Student: This site on a gammaproteobacterial peroxiredoxin mixes lysines and arginines with leucines and a tyrosine. How can a nanobody accommodate charged groups that favor water alongside hydrophobic ones that favor burial?

The target is: AKQSEKGLILYFYPKDNTSGCSVQAQDFSQHLTQLQQLGYQVIGVSRDSIKSHEKFIANQQINFALVSDTDEQLCQYFGIIAEKKLYGKVSLGVVRSTLIFDNAGKLVYEMRNVRAKGHMDKLLAILPTL

The starting nanobody is: QVQLVESGGGLVQAGGSLRLSCAASGLDVGLYVMGWFRQAPGKEREFVAAINDDGDLFYADSVKGRFTISRDNSKNTQYLQMNSLKPEDTAVYYCAASEIPEPSSPGDFDYWGQGTQVTVSS

Modelled complex:
């Protein structure tokens, strides 16, 4: 059990109960056993309230922990709040990101500005190389 | 196979409203950047509005405050509510979808509809 604990996958998503965030949460839930066998725990982070997270967990049958970052301390610390641009127009908000830490708490890999679709396949491809 | 089918176009008086629909098959509208473009005769296709997979909304300056993009994931459809229409809004309106998160040109959109005509008379 101790040898299977390589680190933590901390992923940030914009908002509970949206299509992209629901797909991502389902992907993590469906693959949680595989991620744990690779040695990783999973925590999701959003700026939603604890009550919203409870509803999201129930709606999507999420089997891992979610952290409520309503004051944006984690998002700001890790640089998750950024300008999103499309056709020169700007929207400020949470950029969908996945950060991977080792068992000493050191950031060893990061994936920023990711799409929910296909993200799990990419994550599974890089985890064994770390 | 991906298909995007626009509907809801037509003739309307200046100051009026129309609601365009774009029904999608072969993709989930909530997982793509969905956009609306328009092309008037003799002009280049121009960006109108977009909604990304995070729900962020983006509008061309010429339509901001008058047009609202939205989507209904249960019907796999996106919408463009067009209010306070002007003759300058006359164009063929196209629905488009992009697999990349921050498209900046029409070439960044992978799928396009056939378009629906909107005509605003004075």
């Amino acid at each position: 059990a101790k040898q299977s604990e390589k680190g933590l996958i901390l992923y940030f998503y914009p908002k509970d109960n949206t299509s992209g965030c629901s797909v991502q949460a389902q992907d993590f839930s469906q693959h949680l056993t595989q991620l744990q066998q690779l040695g990783y725990q999973v925590i999701g982070v959003s700026r939603d309230s604890i009550k919203s997270h409870e509803k999201f967990i129930a709606n999507q049958q999420i089997n891992f922990a979610l952290v409520s970052d309503t004051d944006e301390q984690l998002c700001q610390y890790f640089g998750i709040i950024a300008e999103k641009k499309l056709y020169g127009k700007v929207s400020l908000g949470v950029v969908r990101s996945t950060l991977i830490f080792d068992n000493a708490g050191k950031l060893v890999y990061e994936m920023r500005n990711v799409r929910a679709k296909g993200h799990m396949d990419k994550l599974l491809a890089i985890l064994p190389t770390l | 196979q991906v298909q995007l089918v626009e509907s809801g176009g037509g003739l309307v008086q200046a100051g009026g409203s129309l609601r365009l629909s774009c029904a999608a098959s072969g993709l989930d509208v909530g997982l793509y950047v969905m956009g609306w473009f328009r092309q008037a005769p003799g002009k280049e296709r121009e960006f109108v509005a977009a909604i990304n997979d995070d729900g962020d909304l983006f509008y061309a300056d010429s339509v901001k405050g008058r047009f609202t993009i939205s989507r209904d994931n249960s019907k796999n459809t996106q919408y463009l509510q067009m209010n306070s229409l002007k003759p300058e809004d006359t164009a063929v309106y196209y629905c488009a979808a992009s697999e990349i998160p921050e498209p900046s040109s029409p070439g960044d959109f992978d799928y396009w509809g056939q378009g629906t005509q909107v005509t605003v008379s004075s």

Tutor: Every structure and outcome here is a computed prediction, with no binding measurements behind it. Numbering is sequential along each chain, with no antibody scheme. Substitutions are always in the binder, and each candidate is built on and compared with the best design so far, the reference.

Student: The starting design has no reliable pose, so its contacts are unknown. Does p.Asp53Trp in CDR2, with p.Ile100Asn, p.Pro103Ala and p.Asp110Glu in CDR3, hurt or help binding?

Tutor: Neither, as predicted. The pose remains uncertain, so contacts explain nothing here. The starting design stays the reference.

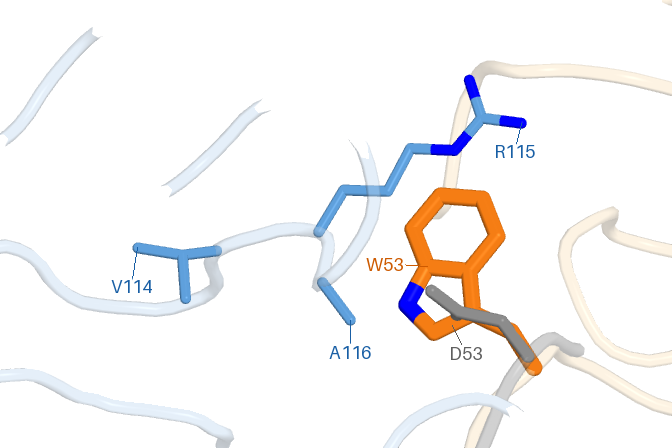
The p.Asp53Trp site with target Val114, Arg115 and Ala116, showing the old side chain in gray, the new in orange and target residues in blue. Here and below, any dashes link polar atoms that lie close in one sampled model; the discussion ignores those that don't recur across predictions.

Student: Would p.Gly30Ala, adding a methyl group in CDR1 where contacts are likewise unknown, be worth keeping?

Tutor: Not especially; predicted binding barely changes. The nanobody still has no settled placement, and glycine stays.

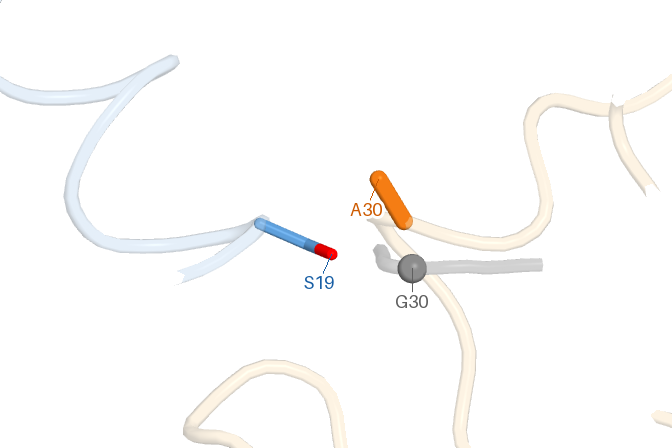
The p.Gly30Ala site with target Ser19.

Student: Take p.Ala50Lys in CDR2 with p.Ser105Thr in CDR3, again without known contacts. This candidate and the reference bind about equally: true or false?

Tutor: False; the candidate is predicted to bind worse. No dependable pose shows why, and neither substitution is kept.

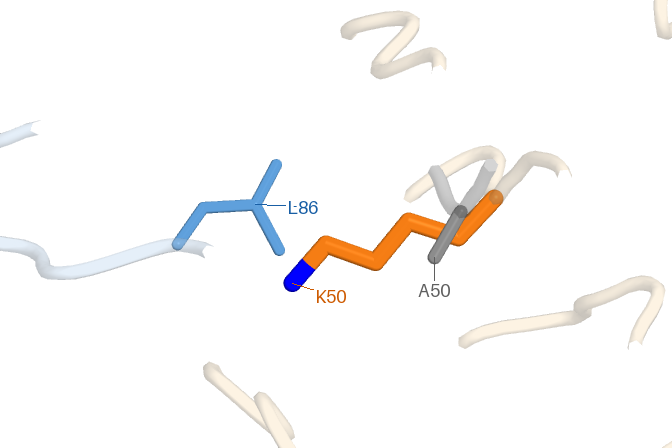
The p.Ala50Lys site with target Leu86.

Student: Would p.Pro101Arg, replacing a CDR3 proline with no assignable partner, leave the nanobody binding any differently?

Tutor: Yes, more strongly in the model. A pose emerges in which Arg101 rests against target Val114 and Arg115. Its long side chain may supply reach that proline lacks, or removing proline may free the loop. This becomes the reference.

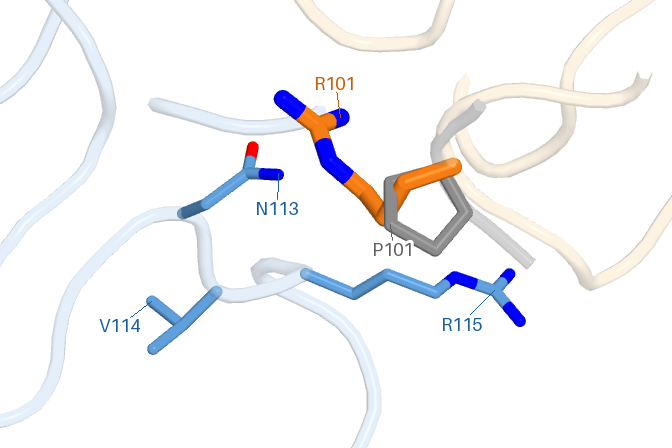
The p.Pro101Arg site with target Asn113, Val114 and Arg115.

Student: Now CDR1's Tyr32 lies against target Lys117. In CDR3, Glu99 has a backbone hydrogen bond to target Arg115, Glu102 meets target Lys85, and Ser105 grazes target Tyr87. How do p.Tyr32Lys, p.Glu99Asp, p.Glu102Asp and p.Ser105Asp look together?

Tutor: Very poor; predicted binding deteriorates sharply and the pose becomes unreliable. Lysine near a target lysine might be repelled, and shorter acids might fit badly, but no single cause is isolated. All are dropped.

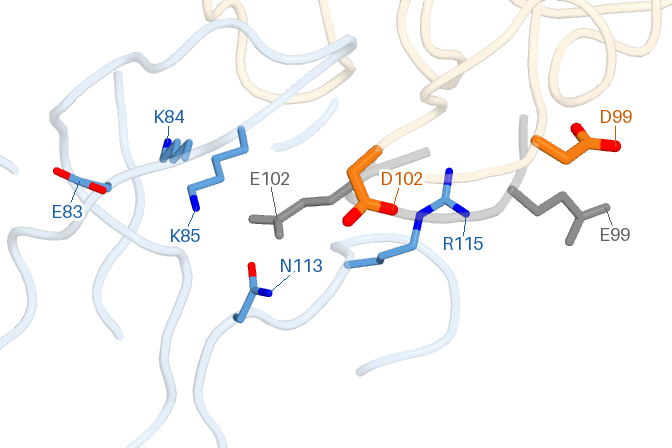
The p.Glu102Asp and p.Glu99Asp sites with target Lys84, Lys85, Asn113 and Arg115.

Student: Besides those Glu99 and Arg101 contacts, CDR3's Pro103 sits against target Leu86 and shares a backbone-to-backbone hydrogen bond with target Tyr87, which binder Pro106 brushes. Would a candidate with p.Glu99Tyr, p.Arg101Tyr, p.Pro103Val and p.Pro106Ile bind less well?

Tutor: Yes, far less well by prediction, with no trustworthy pose. Replacing several contacting residues, including prolines that restrain the backbone, may disrupt the loop's shape. The reference stands.

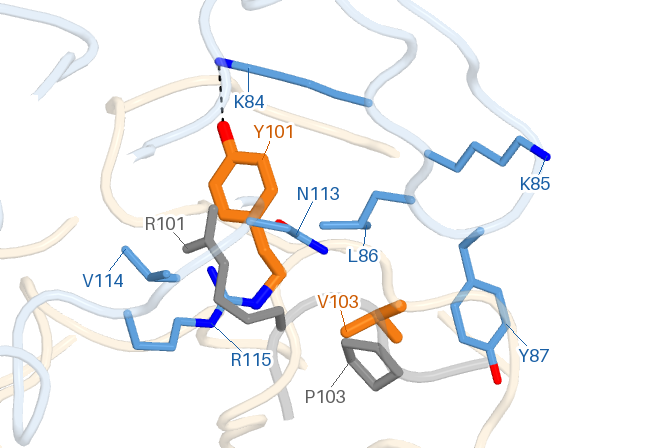
The p.Arg101Tyr and p.Pro103Val sites with target Leu86, Tyr87, Val114 and Arg115.

Student: Does p.Tyr32Asp, removing the CDR1 ring beside target Lys117, hurt or help?

Tutor: Neither; modelled binding is about the same. Asp32 forms salt bridges with target Arg115 and Lys117, but these may only repay the lost packing and the cost of stripping water from charges. Tyrosine stays.

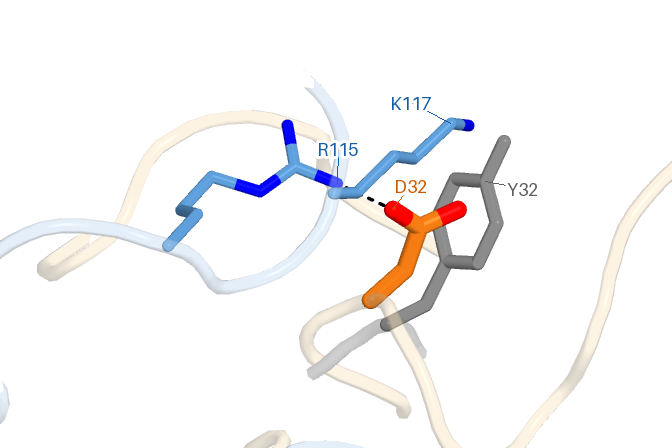
The p.Tyr32Asp site with target Arg115 and Lys117.

Student: CDR2's Asp56 lies against target Lys84 and forms a salt bridge with it, while CDR3's Glu99 has its backbone bond to target Arg115. Would p.Asp56Leu with p.Glu99Ser be worth keeping?

Tutor: Yes, predicted binding improves, making this the reference. Leu56 nestles against target Lys84 and Ser91, and Ser99 retains the backbone bond. Binder Asp28 gains a hydrogen bond to target Ser19, and binder Arg101 gains one to the backbone of target Asn113, though it also nears the like charge of target Lys84. Binder Leu31 loses its backbone bond to target Arg115. Leucine may suit lysine's hydrocarbon stem, but neither substitution can be credited alone.

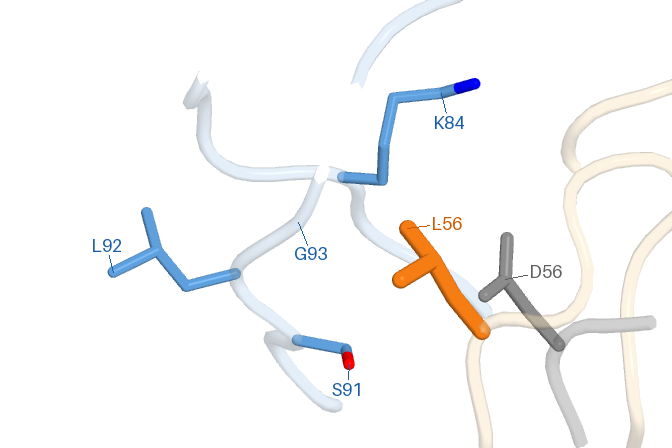
The p.Asp56Leu site with target Lys84, Ser91, Leu92 and Gly93.

Student: In CDR2, p.Leu56Ala shortens that leucine, and p.Tyr59Trp enlarges a residue skimming target Lys89. Binding stays about equal: true or false?

Tutor: False; it is predicted to be worse, so both are dropped. Ala56 scarcely reaches target Lys84 and Ser91, and Trp59 remains peripheral. Lost packing is a plausible cause, despite target Arg115 gaining a salt bridge from binder Asp53 and a backbone bond from binder Leu31. The tryptophan could also contribute.

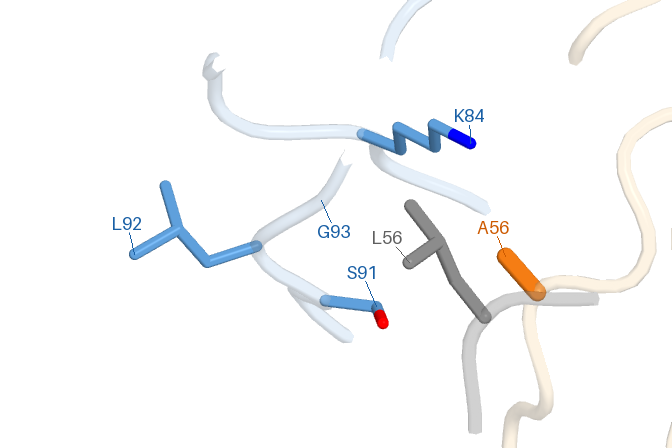
The p.Leu56Ala site with target Lys84, Ser91, Leu92 and Gly93.

Student: CDR2's Asp54 touches target Pro14 and forms salt bridges with target Lys84 and Arg96. Would the nanobody bind any differently with p.Asp54Glu?

Tutor: Yes, more weakly in the prediction. Glu54 keeps the Pro14 contact and Lys84 bridge on the target, but trades the Arg96 bridge for a hydrogen bond to that residue's backbone. The extra methylene probably misplaces the charge, and aspartate stays.

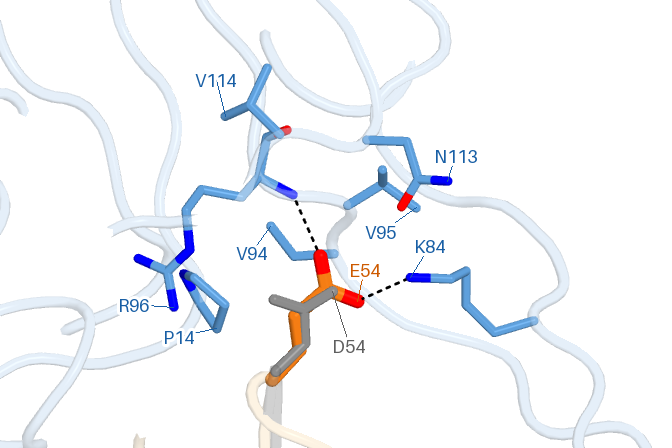
The p.Asp54Glu site with target Pro14, Lys84 and Arg96.

Student: CDR3's Glu102 now makes only glancing contact with target Lys84 and Lys85. How does p.Glu102Trp look?

Tutor: Very poor; computed binding falls steeply, and no reliable pose remains. Such light contacts don't explain the loss, though an acid near lysines may be useful, or tryptophan may be too bulky. Glutamate stays.

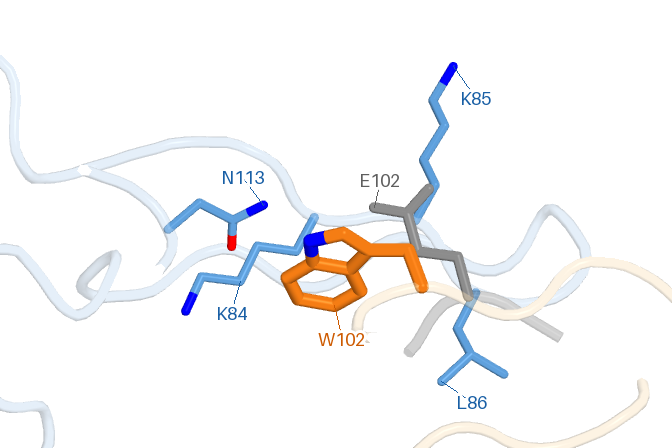
The p.Glu102Trp site with target Lys84, Lys85, Leu86 and Asn113.

Student: Would a candidate with p.Tyr59Glu, at the CDR2 position skimming target Lys89, bind less well?

Tutor: No, it is expected to bind about as well. Glu59 hardly reaches that lysine either and forms no salt bridge, which suggests a peripheral position. The reference is unchanged.

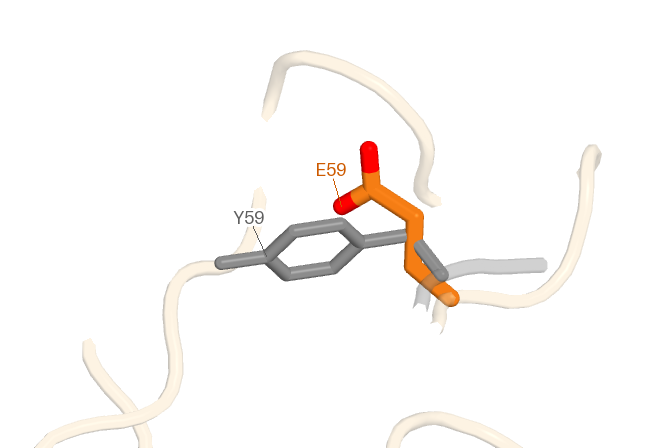
The p.Tyr59Glu site, with no target residue near enough to draw.

Student: CDR2's Asn52 lightly touches target Lys84 and Leu86. In CDR3, Ile100 grazes target Arg115, Pro106 brushes target Tyr87, and Gly107 has no consistent partner. Do p.Asn52Asp, p.Ile100Pro, p.Pro106Leu and p.Gly107Ser together hurt or help?

Tutor: They help predicted binding, and all enter the reference. Asp52 forms a salt bridge with target Lys84, and Leu106 makes a backbone hydrogen bond to target Tyr87. Pro100 and Ser107 have no lasting target contacts, and binder Arg101 loses its packing against target Asn113. Either new bond, or a reshaped CDR3, could be responsible.

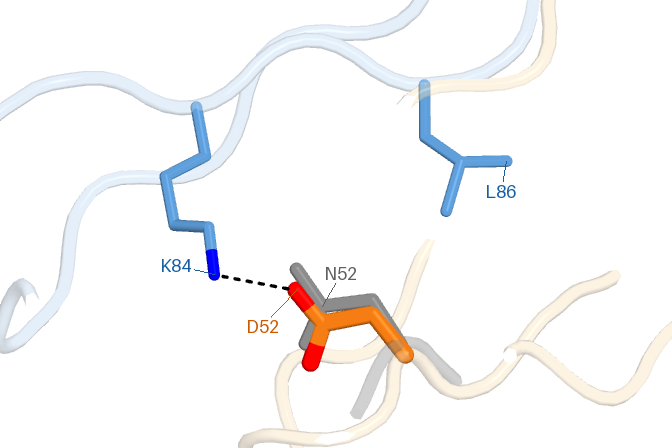
The p.Asn52Asp site with target Lys84 and Leu86.

Student: CDR3's Arg101 hydrogen-bonds to target Asn113, including its backbone, and leans on target Arg115, but sits near the positive charges of target Lys84 and Arg115. Would p.Arg101Gln be worth keeping?

Tutor: No, predicted binding declines greatly. Gln101 still lies against target Arg115 but loses the hydrogen bonds. Arginine's reach and hydrogen-bond donors apparently outweigh the repulsion, and it stays.

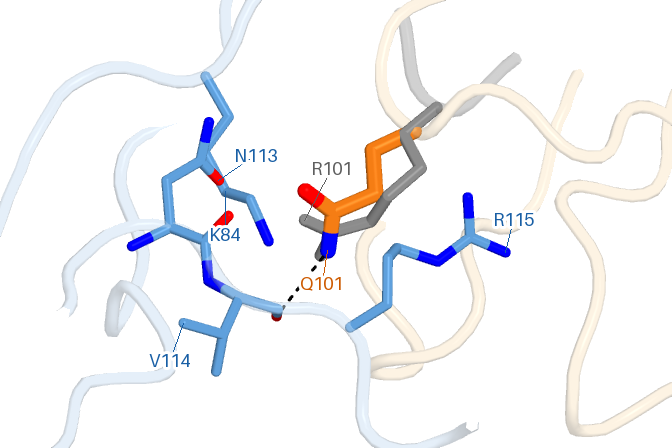
The p.Arg101Gln site with target Lys84, Asn113, Val114 and Arg115.

Student: With p.Asp54Ile, CDR2 gives up the acid that touches target Pro14 and pairs with target Lys84 and Arg96. Candidate and reference bind about equally: true or false?

Tutor: False; the candidate binds worse in the model. Ile54 contacts target Pro14 and Lys84, and binder Arg101 regains packing against target Asn113, but this seemingly cannot replace the salt bridges. Aspartate stays.

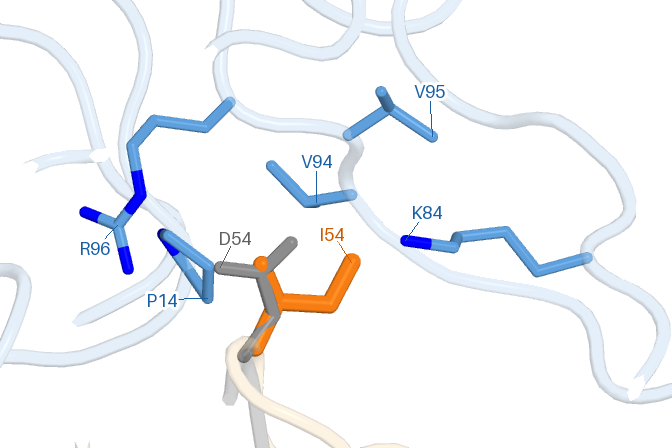
The p.Asp54Ile site with target Pro14, Lys84 and Arg96.

Student: Would p.Asp52Pro, replacing CDR2's other salt-bridge partner for target Lys84, change binding?

Tutor: Yes, it is predicted to be far weaker, and proline is not kept. Pro52 rests on target Leu86, without the bridge. Binder Asp54 also loses its bridge to target Arg96, and binder Leu31 and Asn73 lose contacts with target Ser19, although binder Asp54 and Arg101 gain others. Such scattered changes suggest that proline distorts CDR2 and shifts the nanobody.

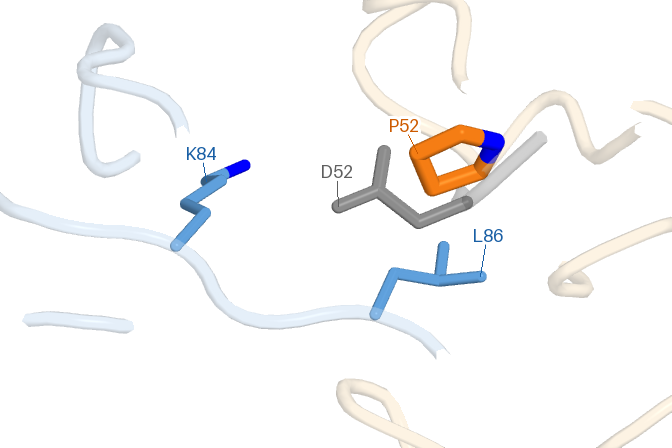
The p.Asp52Pro site with target Lys84 and Leu86.

Student: Would a candidate with p.Asp52Asn, returning that same CDR2 acid to an amide, bind less well?

Tutor: No, about as well by prediction, so the reference stands. Asn52 merely grazes target Leu86, the salt bridge is gone, and binder Leu56 loses its packing against target Ser91. That bridge therefore seems dispensable. The earlier gain probably came from somewhere among the accompanying CDR3 substitutions, and proline's penalty from something other than lost charge.

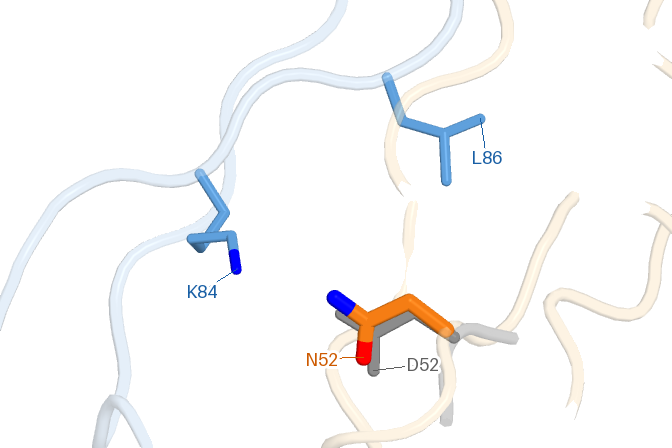
The p.Asp52Asn site with target Lys84 and Leu86.

Student: Which design is best overall?

Tutor: The one carrying p.Asn52Asp, p.Asp56Leu, p.Glu99Ser, p.Ile100Pro, p.Pro101Arg, p.Pro106Leu and p.Gly107Ser. It is predicted to bind far better than the start, with moderate confidence in its interface.

Its sequence is: QVQLVESGGGLVQAGGSLRLSCAASGLDVGLYVMGWFRQAPGKEREFVAAIDDDGLLFYADSVKGRFTISRDNSKNTQYLQMNSLKPEDTAVYYCAASSPREPSSLSDFDYWGQGTQVTVSS

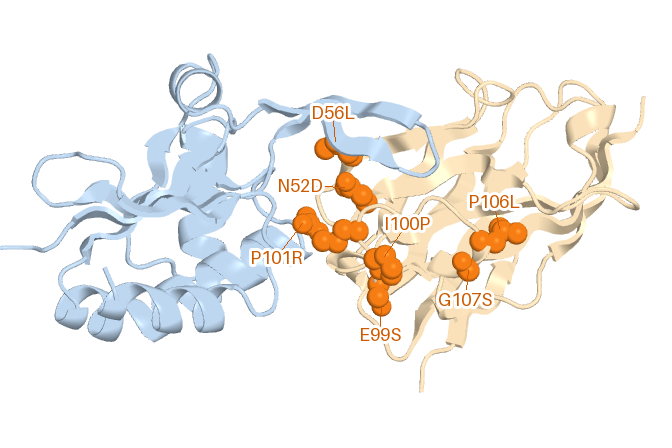
The whole final complex, with the target pale blue, the binder pale orange and side chains that differ from the start as orange spheres.

Student: What does this target want from a binder?

Tutor: The predictions favor precisely placed polar groups. The clearest cases are binder Asp54, a short acid bridging target Lys84 and Arg96, and binder Arg101, a long hydrogen-bond donor reaching target Asn113. Binder position 52 accepts either aspartate or asparagine.

They also favor hydrophobic cover for the target's strands. Binder Leu56 lies over target Lys84, Ser91 and Gly93, while binder Phe58 spreads across target Lys84 to Leu86 and Lys89 to Ser91. Target Leu86 meets binder Val33, Phe47, Ala50 and Pro103, and target Tyr87 meets binder Phe37, Phe47 and Phe109, though none of these is tested alone.

Backbone hydrogen bonds link binder Ser99 to target Arg115, and binder Pro103 and Leu106 to target Tyr87, so the shape of CDR3 probably matters too. Elsewhere, binder Asp28 and Asn73 hydrogen-bond to target Ser19, and binder Asp61 pairs with target Lys89.

In the binder, the predictions argue against proline at 52, glutamate or isoleucine at 54, glutamine at 101 and tryptophan at 102, and less certainly against alanine at 56. Nor do they reward simply adding acids opposite this basic surface: at 32, 52 and 59, an acid makes little difference to predicted binding, even where a salt bridge forms.